Client: What is the starting design, and how does it sit?

Consultant: It is a three-helix minibinder against archaeal uL13, a protein of the large ribosomal subunit. All structures and binding effects here are predictions from modelled interfaces, not measurements.

Client: These are the sequences.

Target: MVDASHLGGMVNIDATDQIAGRLCSKVAKLILVGKRVTVVNAERALISGARNSVIRQWMERLEIASRVNPIYGPIHPRRPDTILRRMVRGMVPRRKPKGAAAMKRLRIYIGVPEEMKAMNFARFEDAQATRPIPVYITVKELSKNLGWSE

Starting binder: MSIKELAEELFKIARKFLKDPYNEYYKREARRLLEEIFREYMDTDENDEIDLLIFKALIIQLIVEMF

Here is the predicted structure of the unmutated complex.
């Protein structure tokens, strides 16, 4: 359980098996109130999606744009940490100084950096995937479909 | 508007955006709708249908940001 009442404190989060949208919603709330948030294992977060048809559809259109304008090709890699960071950015008021400052309080990592392996990481109870539903894909899988090579 | 209604409007704009991705009107409308959807989502209880809509919105956000 993460307590947002500790303004200016640090919150360390393991994204493993957390629903990405829910995880990012909680992270956004914490950085907006002044917490410094570190997220590890970004690639292991889960996305609710039984179909990759939307991804395939958009990827086909991106490939067309890449051929027309080389600055788009290959599709700019969508690293797992960047995907989560951009989701959080969509949830904060990015045009205001408070939103920009909040985003500076956020660190997101693929895996666990060596220097952080001894640290304790919490998980958001409300974002934890609790159903054995086979409809989740990982942010890693999404990332690879968007052009990321590990 | 509800997340479902906002998402339907976003999907309409996204289809137009794909046909004309340098059109500033579609880009601005997509961004406006995305902001509303993500803000509304922050206060929404866990719901599989809504989480799927948010995934689709994320994909649209990533694509719109490329142009």
């Amino acid at each position: 359980m993460v307590d947002a009442s500790h303004l200016g404190g640090m919150v360390n989060i393991d994204a493993t098996d957390q629903i990405a949208g829910r995880l990012c919603s909680k992270v956004a709330k914490l950085i907006l109130v002044g917490k410094r948030v570190t997220v590890v294992n970004a690639e292991r977060a889960l996305i609710s999606g039984a179909r990759n048809s939307v991804i395939r559809q958009w990827m086909e259109r991106l490939e067309i744009a890449s051929r027309v304008n080389p600055i788009y090709g290959p599709i700019h890699p969508r690293r797992p940490d960047t995907i989560l960071r951009r989701m959080v950015r969509g949830m904060v008021p990015r045009r205001k100084p408070k939103g920009a400052a909040a985003m500076k309080r956020l660190r997101i990592y693929i895996g666990v950096p060596e220097e952080m392996k001894a640290m304790n990481f919490a998980r958001f109870e409300d974002a934890q995937a609790t159903r054995p539903i086979p409809v989740y894909i990982t942010v890693k899988e999404l990332s690879k479909n968007l052009g990321w090579s590990e | 508007m509800s997340i479902k209604e906002l998402a339907e409007e976003l999907f309409k704009i996204a289809r137009k955006f794909l046909k004309d991705p340098y059109n500033e009107y579609y880009k601005r409308e997509a961004r406006r709708l995305l902001e509303e959807i993500f803000r509304e989502y922050m206060d929404t209880d866990e719901n599989d249908e809504i989480d799927l809509l948010i995934f689709k919105a994320l994909i649209i956000q990533l694509i719109v940001e490329m142009f």

Consultant: The binder's third helix makes most of the contacts, laying F55, L58, I59 and I63 across a target surface that includes I47, W58 and M87. Binder D51 and E65 form salt bridges with target R22 and R86. From the second helix, F38, Y41 and M42 gather around target M91. This design is the first parent, the best so far, on which each variant is built.

Client: What does R39G+D51N do?

Consultant: It is predicted to impair binding severely, and no reliable pose emerges. Binder R39 has no stable target contact, but glycine may weaken its helix, while N51 lacks the charge that pairs with target R22.

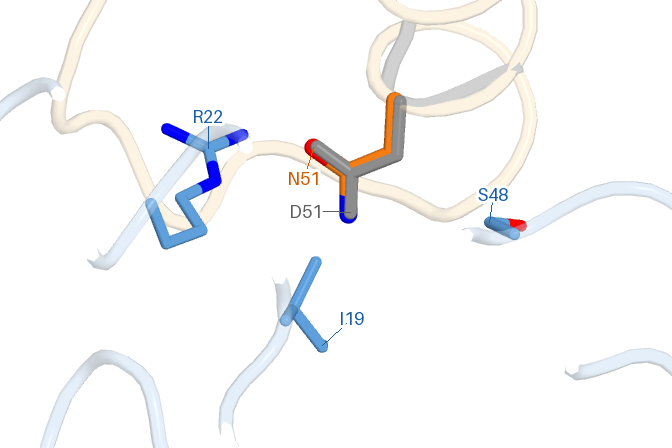
D51N laid onto the parent's pose near target I19, R22 and S48, with the old side chain gray, the new one orange and target residues blue. Throughout, dashed lines are the polar contacts of just the one model drawn; a bond that most other predictions lack is treated as absent in the text.

Client: And R39Y+D51A?

Consultant: This is predicted to be strongly deleterious, again with an uncertain pose. Both variants remove the binder's D51 charge, which suggests its salt bridge matters, though position 39 changes too.

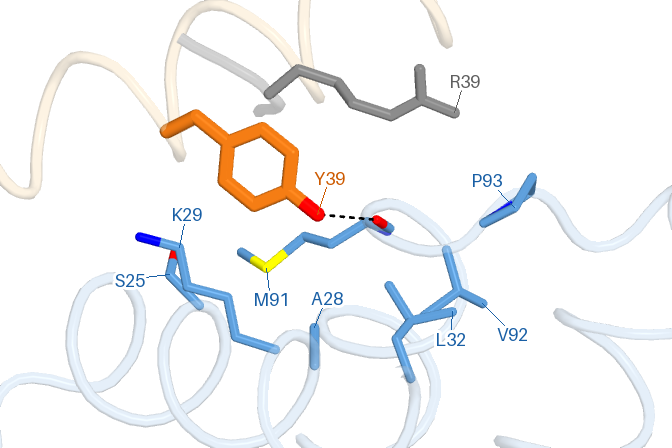
R39Y near target A28, K29 and M91.

Client: What about I60R?

Consultant: Predicted binding is greatly impaired, and the binder cannot be placed reliably. Its I60 rests against target W58 in the parent, and a long, charged side chain probably suits that greasy spot poorly.

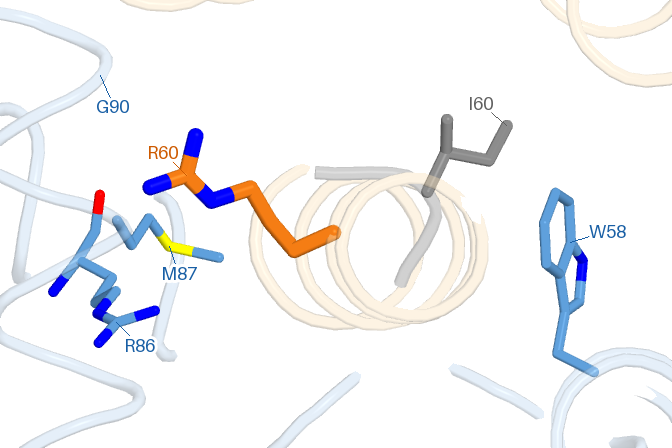
I60R laid onto the parent's pose near target W58, R86 and M87.

Client: How does E65A+M66I fare?

Consultant: It is predicted to be neutral, so the parent stays. Binder A65 gives up the salt bridge to target R86, and I66 only grazes target L62 and I75, which methionine lies against. Those contacts seem dispensable in this parent.

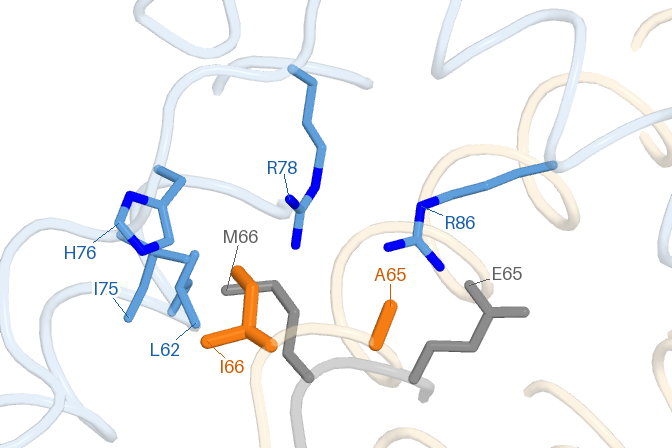
E65A+M66I near target L62, I75 and R86.

Client: What happens with D51L+L62F?

Consultant: The prediction is strongly deleterious, with no trustworthy pose. The binder again loses its bridge to target R22, and phenylalanine adds bulk where leucine meets target R86. Either could be responsible.

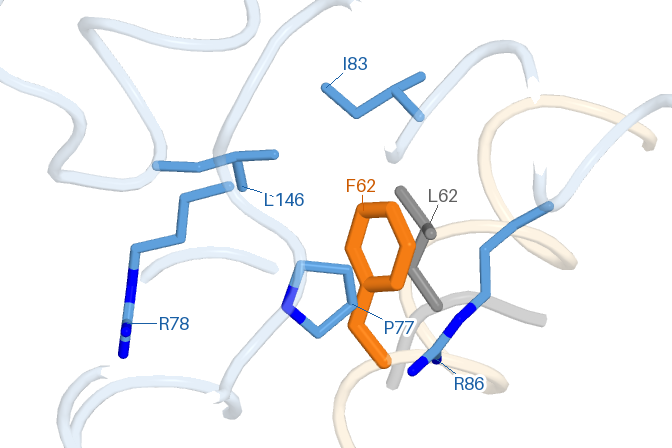
L62F near target P77, I83 and R86.

Client: And R31W+Y41W?

Consultant: The pair is predicted to impair binding, and its placement is unresolved. Binder R31 has no lasting target contact, whereas Y41 nestles against target G21, R22 and M91 and hydrogen-bonds to R22. Tryptophan is larger and lacks the hydroxyl, so it may not fit there.

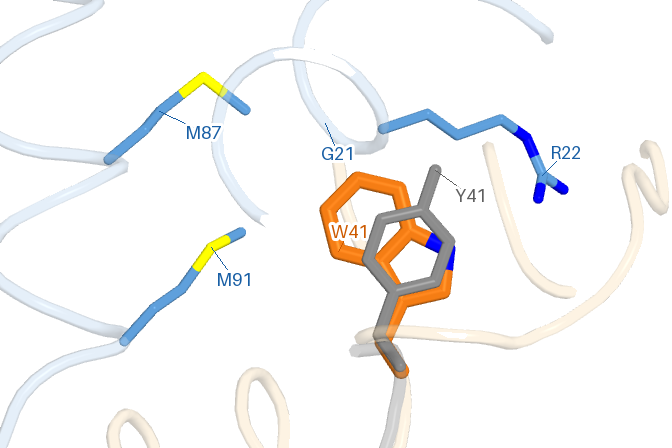
Y41W near target G21, R22 and M91.

Client: What does L18E+I63F do?

Consultant: It is predicted to improve binding and becomes the parent. Binder position 18 trades its contact with target W58 for a salt bridge to R61 and a contact with I64. Position 63 moves from target W58 and L62 to R61, I64 and A65. The whole pose shifts, so neither substitution can take sole credit.

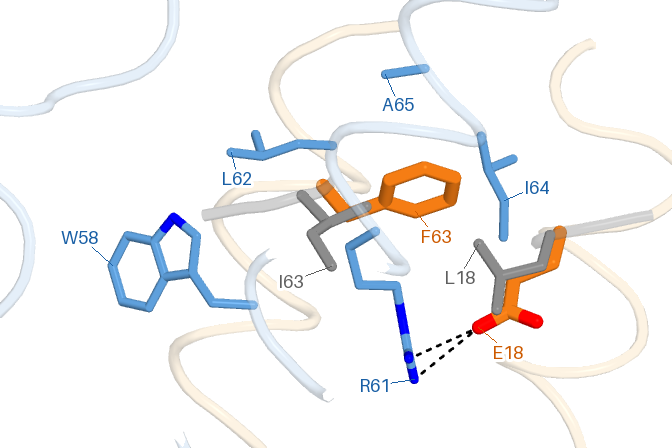
L18E+I63F near target W58, R61, I64 and A65.

Client: What about N47D+L52Q?

Consultant: The predicted effect is beneficial, and both are carried forward. Binder Q52 touches target G49 as well as S48, and a polar side chain may suit that edge better than leucine. Binder D47, like asparagine, only brushes target R22, so the contacts explain little.

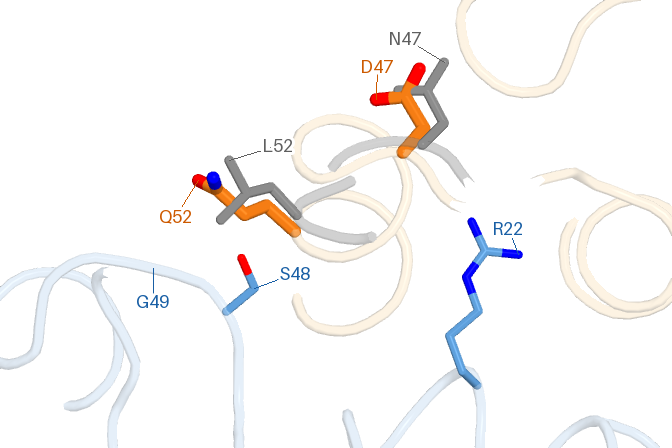
N47D+L52Q near target R22, S48 and G49.

Client: How does R31E+E46D fare?

Consultant: It is predicted to be deleterious. The charges look favorable: binder position 31 no longer puts a positive charge beside target R95, and D46 bridges to target R22. However, binder E18 loses target I64 and binder F55 loses target L142, which may outweigh those gains.

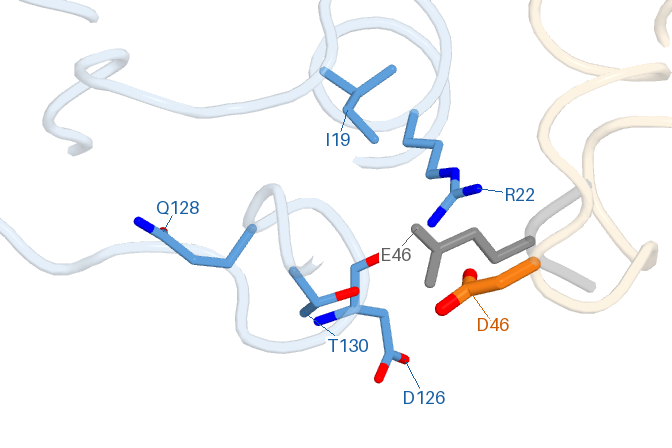
E46D near target R22 and D126.

Client: And L58F?

Consultant: This is predicted to improve binding greatly, giving a new parent. The binder's leucine touches target W58 and M87, and phenylalanine keeps both while reaching I83 and R86. The broad ring appears to fill a largely hydrophobic pocket more completely.

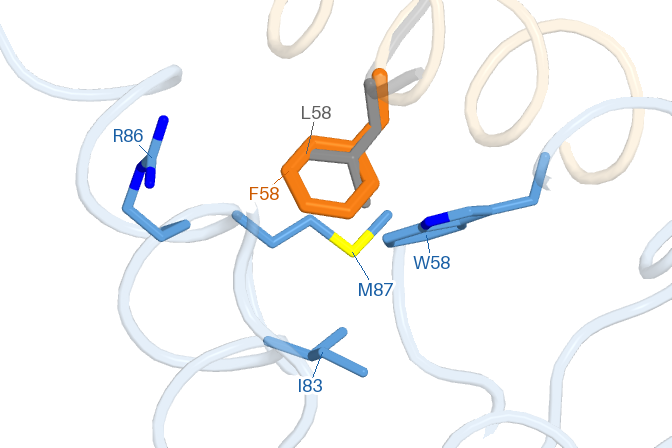
L58F among target W58, I83, R86 and M87.

Client: What happens with F58L+E65N?

Consultant: Binding is predicted to be heavily impaired. Binder L58 retains only target M87, and N65 loses the salt bridges that glutamate now makes to target R86 and R89. Undoing L58F probably explains much of this, though the lost charge may contribute.

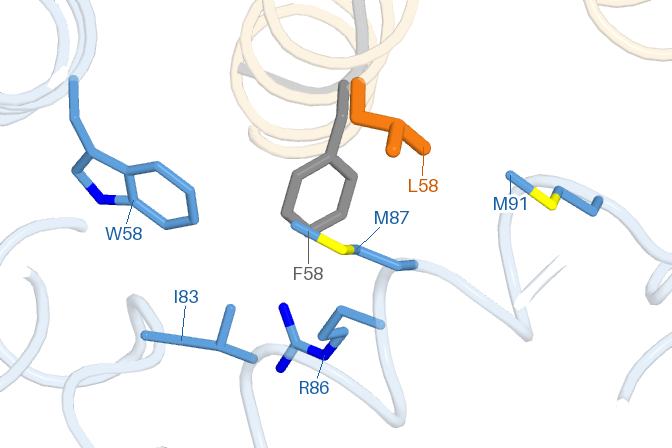
F58L near target W58, I83, R86 and M87.

Client: What about F55I+F63R?

Consultant: The predicted effect is neutral, and neither is kept. Binder F55 spans target I47, V54, W58, M87 and L142, while isoleucine keeps only I47. Binder R63 gives up the ring's contacts but hydrogen-bonds to the backbone of target R61, and binder E46 gains a bridge to target R22. Gains may offset losses.

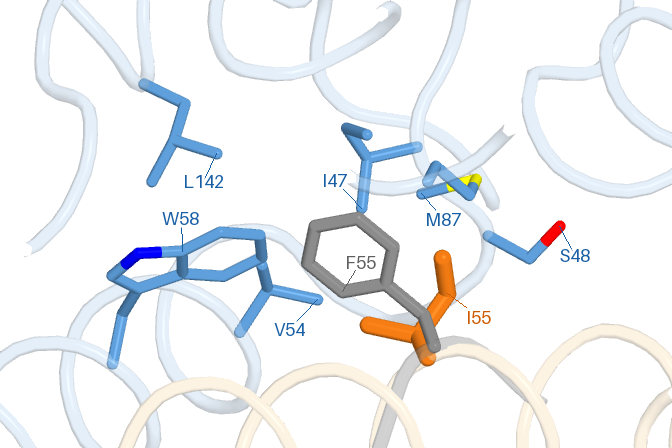
F55I near target I47, V54, W58 and L142.

Client: And F58M?

Consultant: It is predicted to be strongly deleterious. The binder's methionine holds target W58 and M87 but misses I83 and R86, much as the original leucine does. Hydrophobicity alone seems insufficient without the ring's breadth.

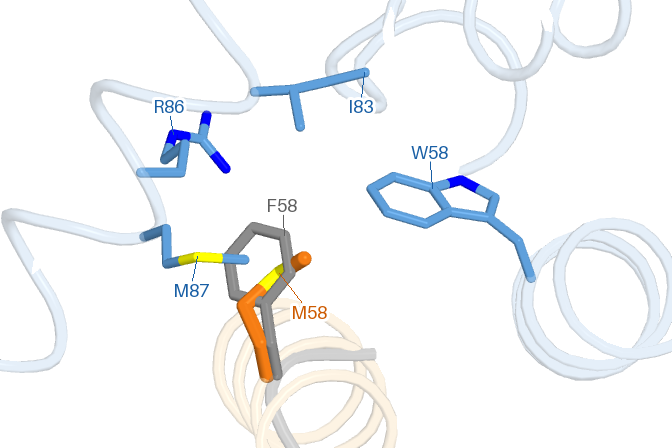
F58M near target W58, I83, R86 and M87.

Client: How does E46K+L62N fare?

Consultant: Predicted binding improves, and this becomes the parent. Binder K46 still touches target R22 but removes a negative charge beside target D126. Binder N62 keeps leucine's contacts with target W58 and P77 and adds a hydrogen bond to R86. Both changes plausibly help, but they are not separated.

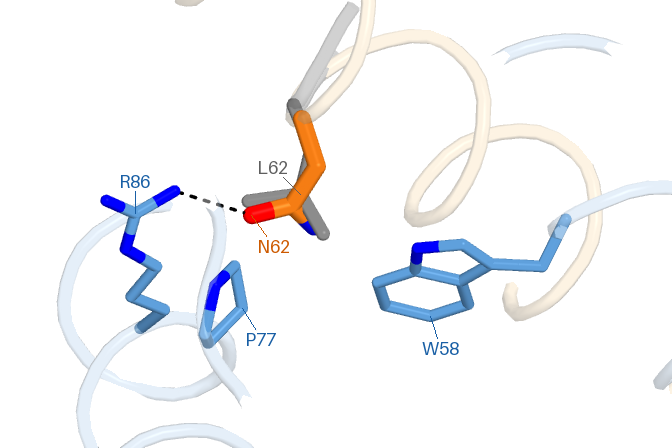
L62N near target W58, P77 and R86.

Client: What does E18I+I59Y do?

Consultant: It is predicted to impair binding. Binder I18 lies against target R61 and I64 but cannot form the salt bridge. Binder Y59 reaches only the same target Q57 and W58 as isoleucine, so its bulk seems to offer no compensation.

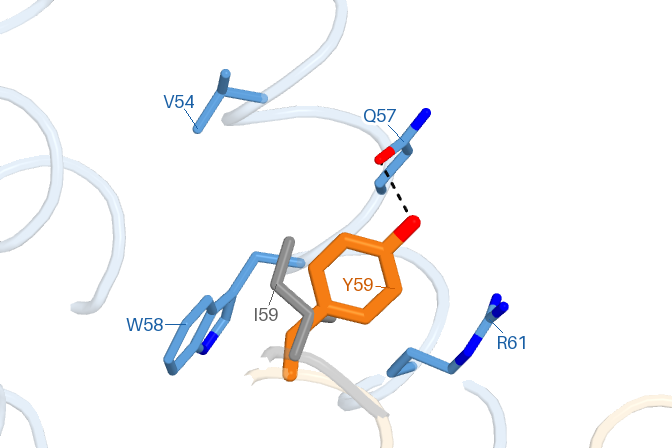
I59Y near target Q57, W58 and R61.

Client: And Q52K+K56Q?

Consultant: This is predicted to leave binding essentially unchanged, so the parent stands. Binder K52 meets target S48 and G49 just as glutamine does, while Q56 eases away from target Q57. This edge appears tolerant of different long polar side chains.

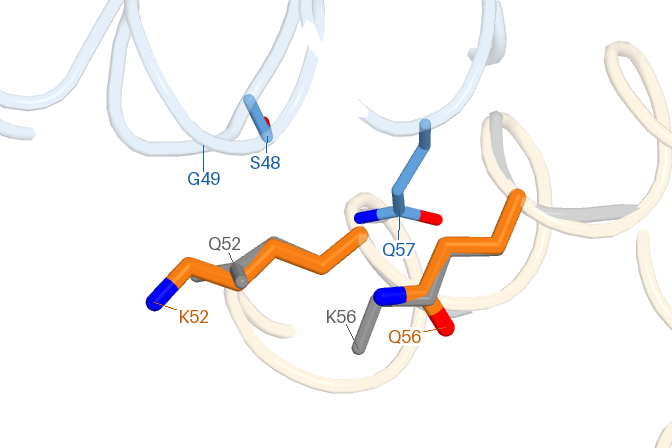
Q52K+K56Q near target S48, G49 and Q57.

Client: What about E35M+F63P?

Consultant: The pair is predicted to be highly deleterious. Binder position 35 has no persistent target contact either way. Binder P63 leaves target R61 and I64 for I75, and its neighbor N62 loses target W58 and P77. Proline cannot donate a backbone hydrogen bond and probably distorts the helix.

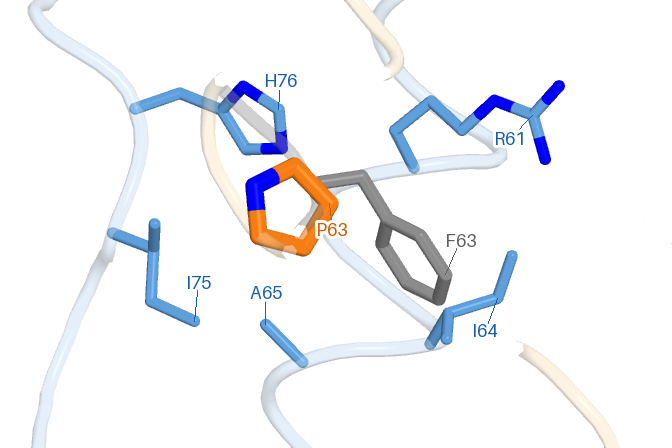
F63P near target R61, I64 and I75.

Client: How does E35D+F55E fare?

Consultant: It is predicted to be neutral and is not kept. Binder E55 touches only target I47 and S48, losing most of the ring's hydrophobic contacts. Binder D35 gains salt bridges to target R94 and R95, which may compensate.

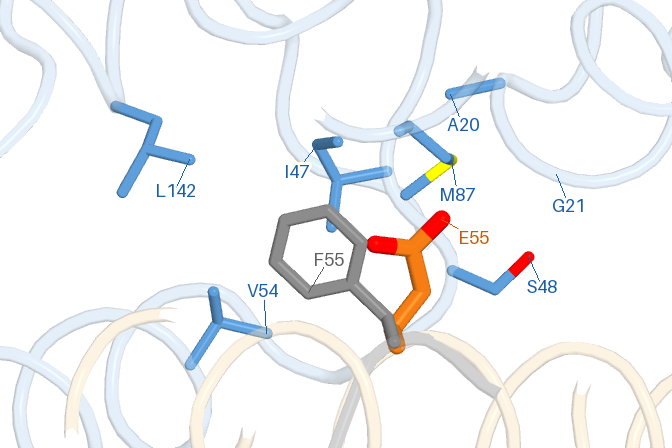
F55E near target I47, S48, V54 and M87.

Client: And F58K+E65M?

Consultant: The predicted effect is deleterious. Binder K58 keeps target R86 and M87 but loses W58 and I83, and brings positive charge near an arginine. Binder M65 forfeits bridges to target R86, R89 and R94, and binder N62 loses its hydrogen bond. The blame cannot be divided.

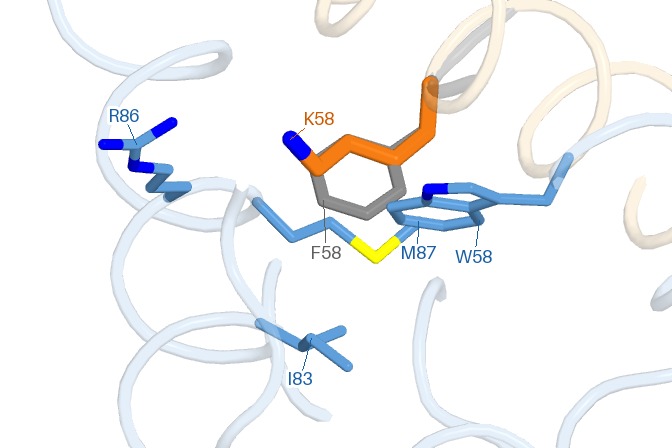
F58K near target W58, I83, R86 and M87.

Client: Which design comes out best?

Consultant: The one carrying L18E+E46K+N47D+L52Q+L58F+L62N+I63F. It is predicted to bind far better than the start, with a confidently modelled interface.

Final binder: MSIKELAEELFKIARKFEKDPYNEYYKREARRLLEEIFREYMDTDKDDEIDQLIFKAFIIQNFVEMF

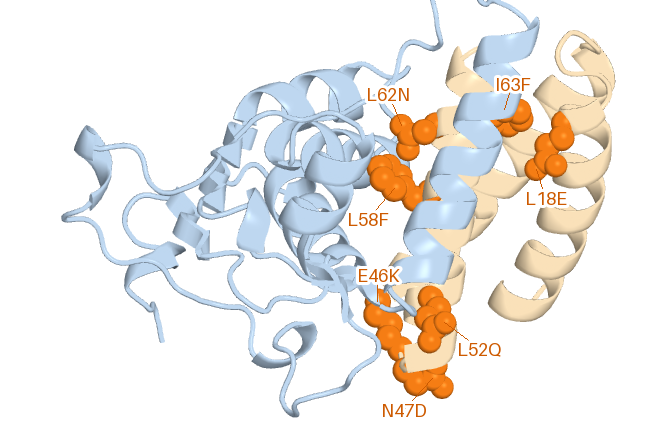
The final complex, with the target pale blue, the binder pale orange and side chains that differ from the start as orange spheres.

Client: So what does this target want from a binder?

Consultant: The predictions favor a hydrophobic center ringed by partners for the target's arginines. The clearest preference is phenylalanine at binder position 58, against target W58, I83, R86 and M87, where leucine and methionine fall short. They also favor keeping binder I60 nonpolar and, less certainly, keeping Y41 and D51 beside target R22.

Around that center, the favored binder has E18 pairing with target R61, F63 against R61 and I64, N62 hydrogen-bonding to R86, no acid at 46 near D126, and a polar residue at 52, though each arrives with a second substitution. Binder F55 and E65 make broad contacts, yet each can be replaced in at least one neutral pair. The predictions argue against shrinking position 58, putting arginine at 60 and, with less certainty, removing the acid at 51 or placing proline at 63.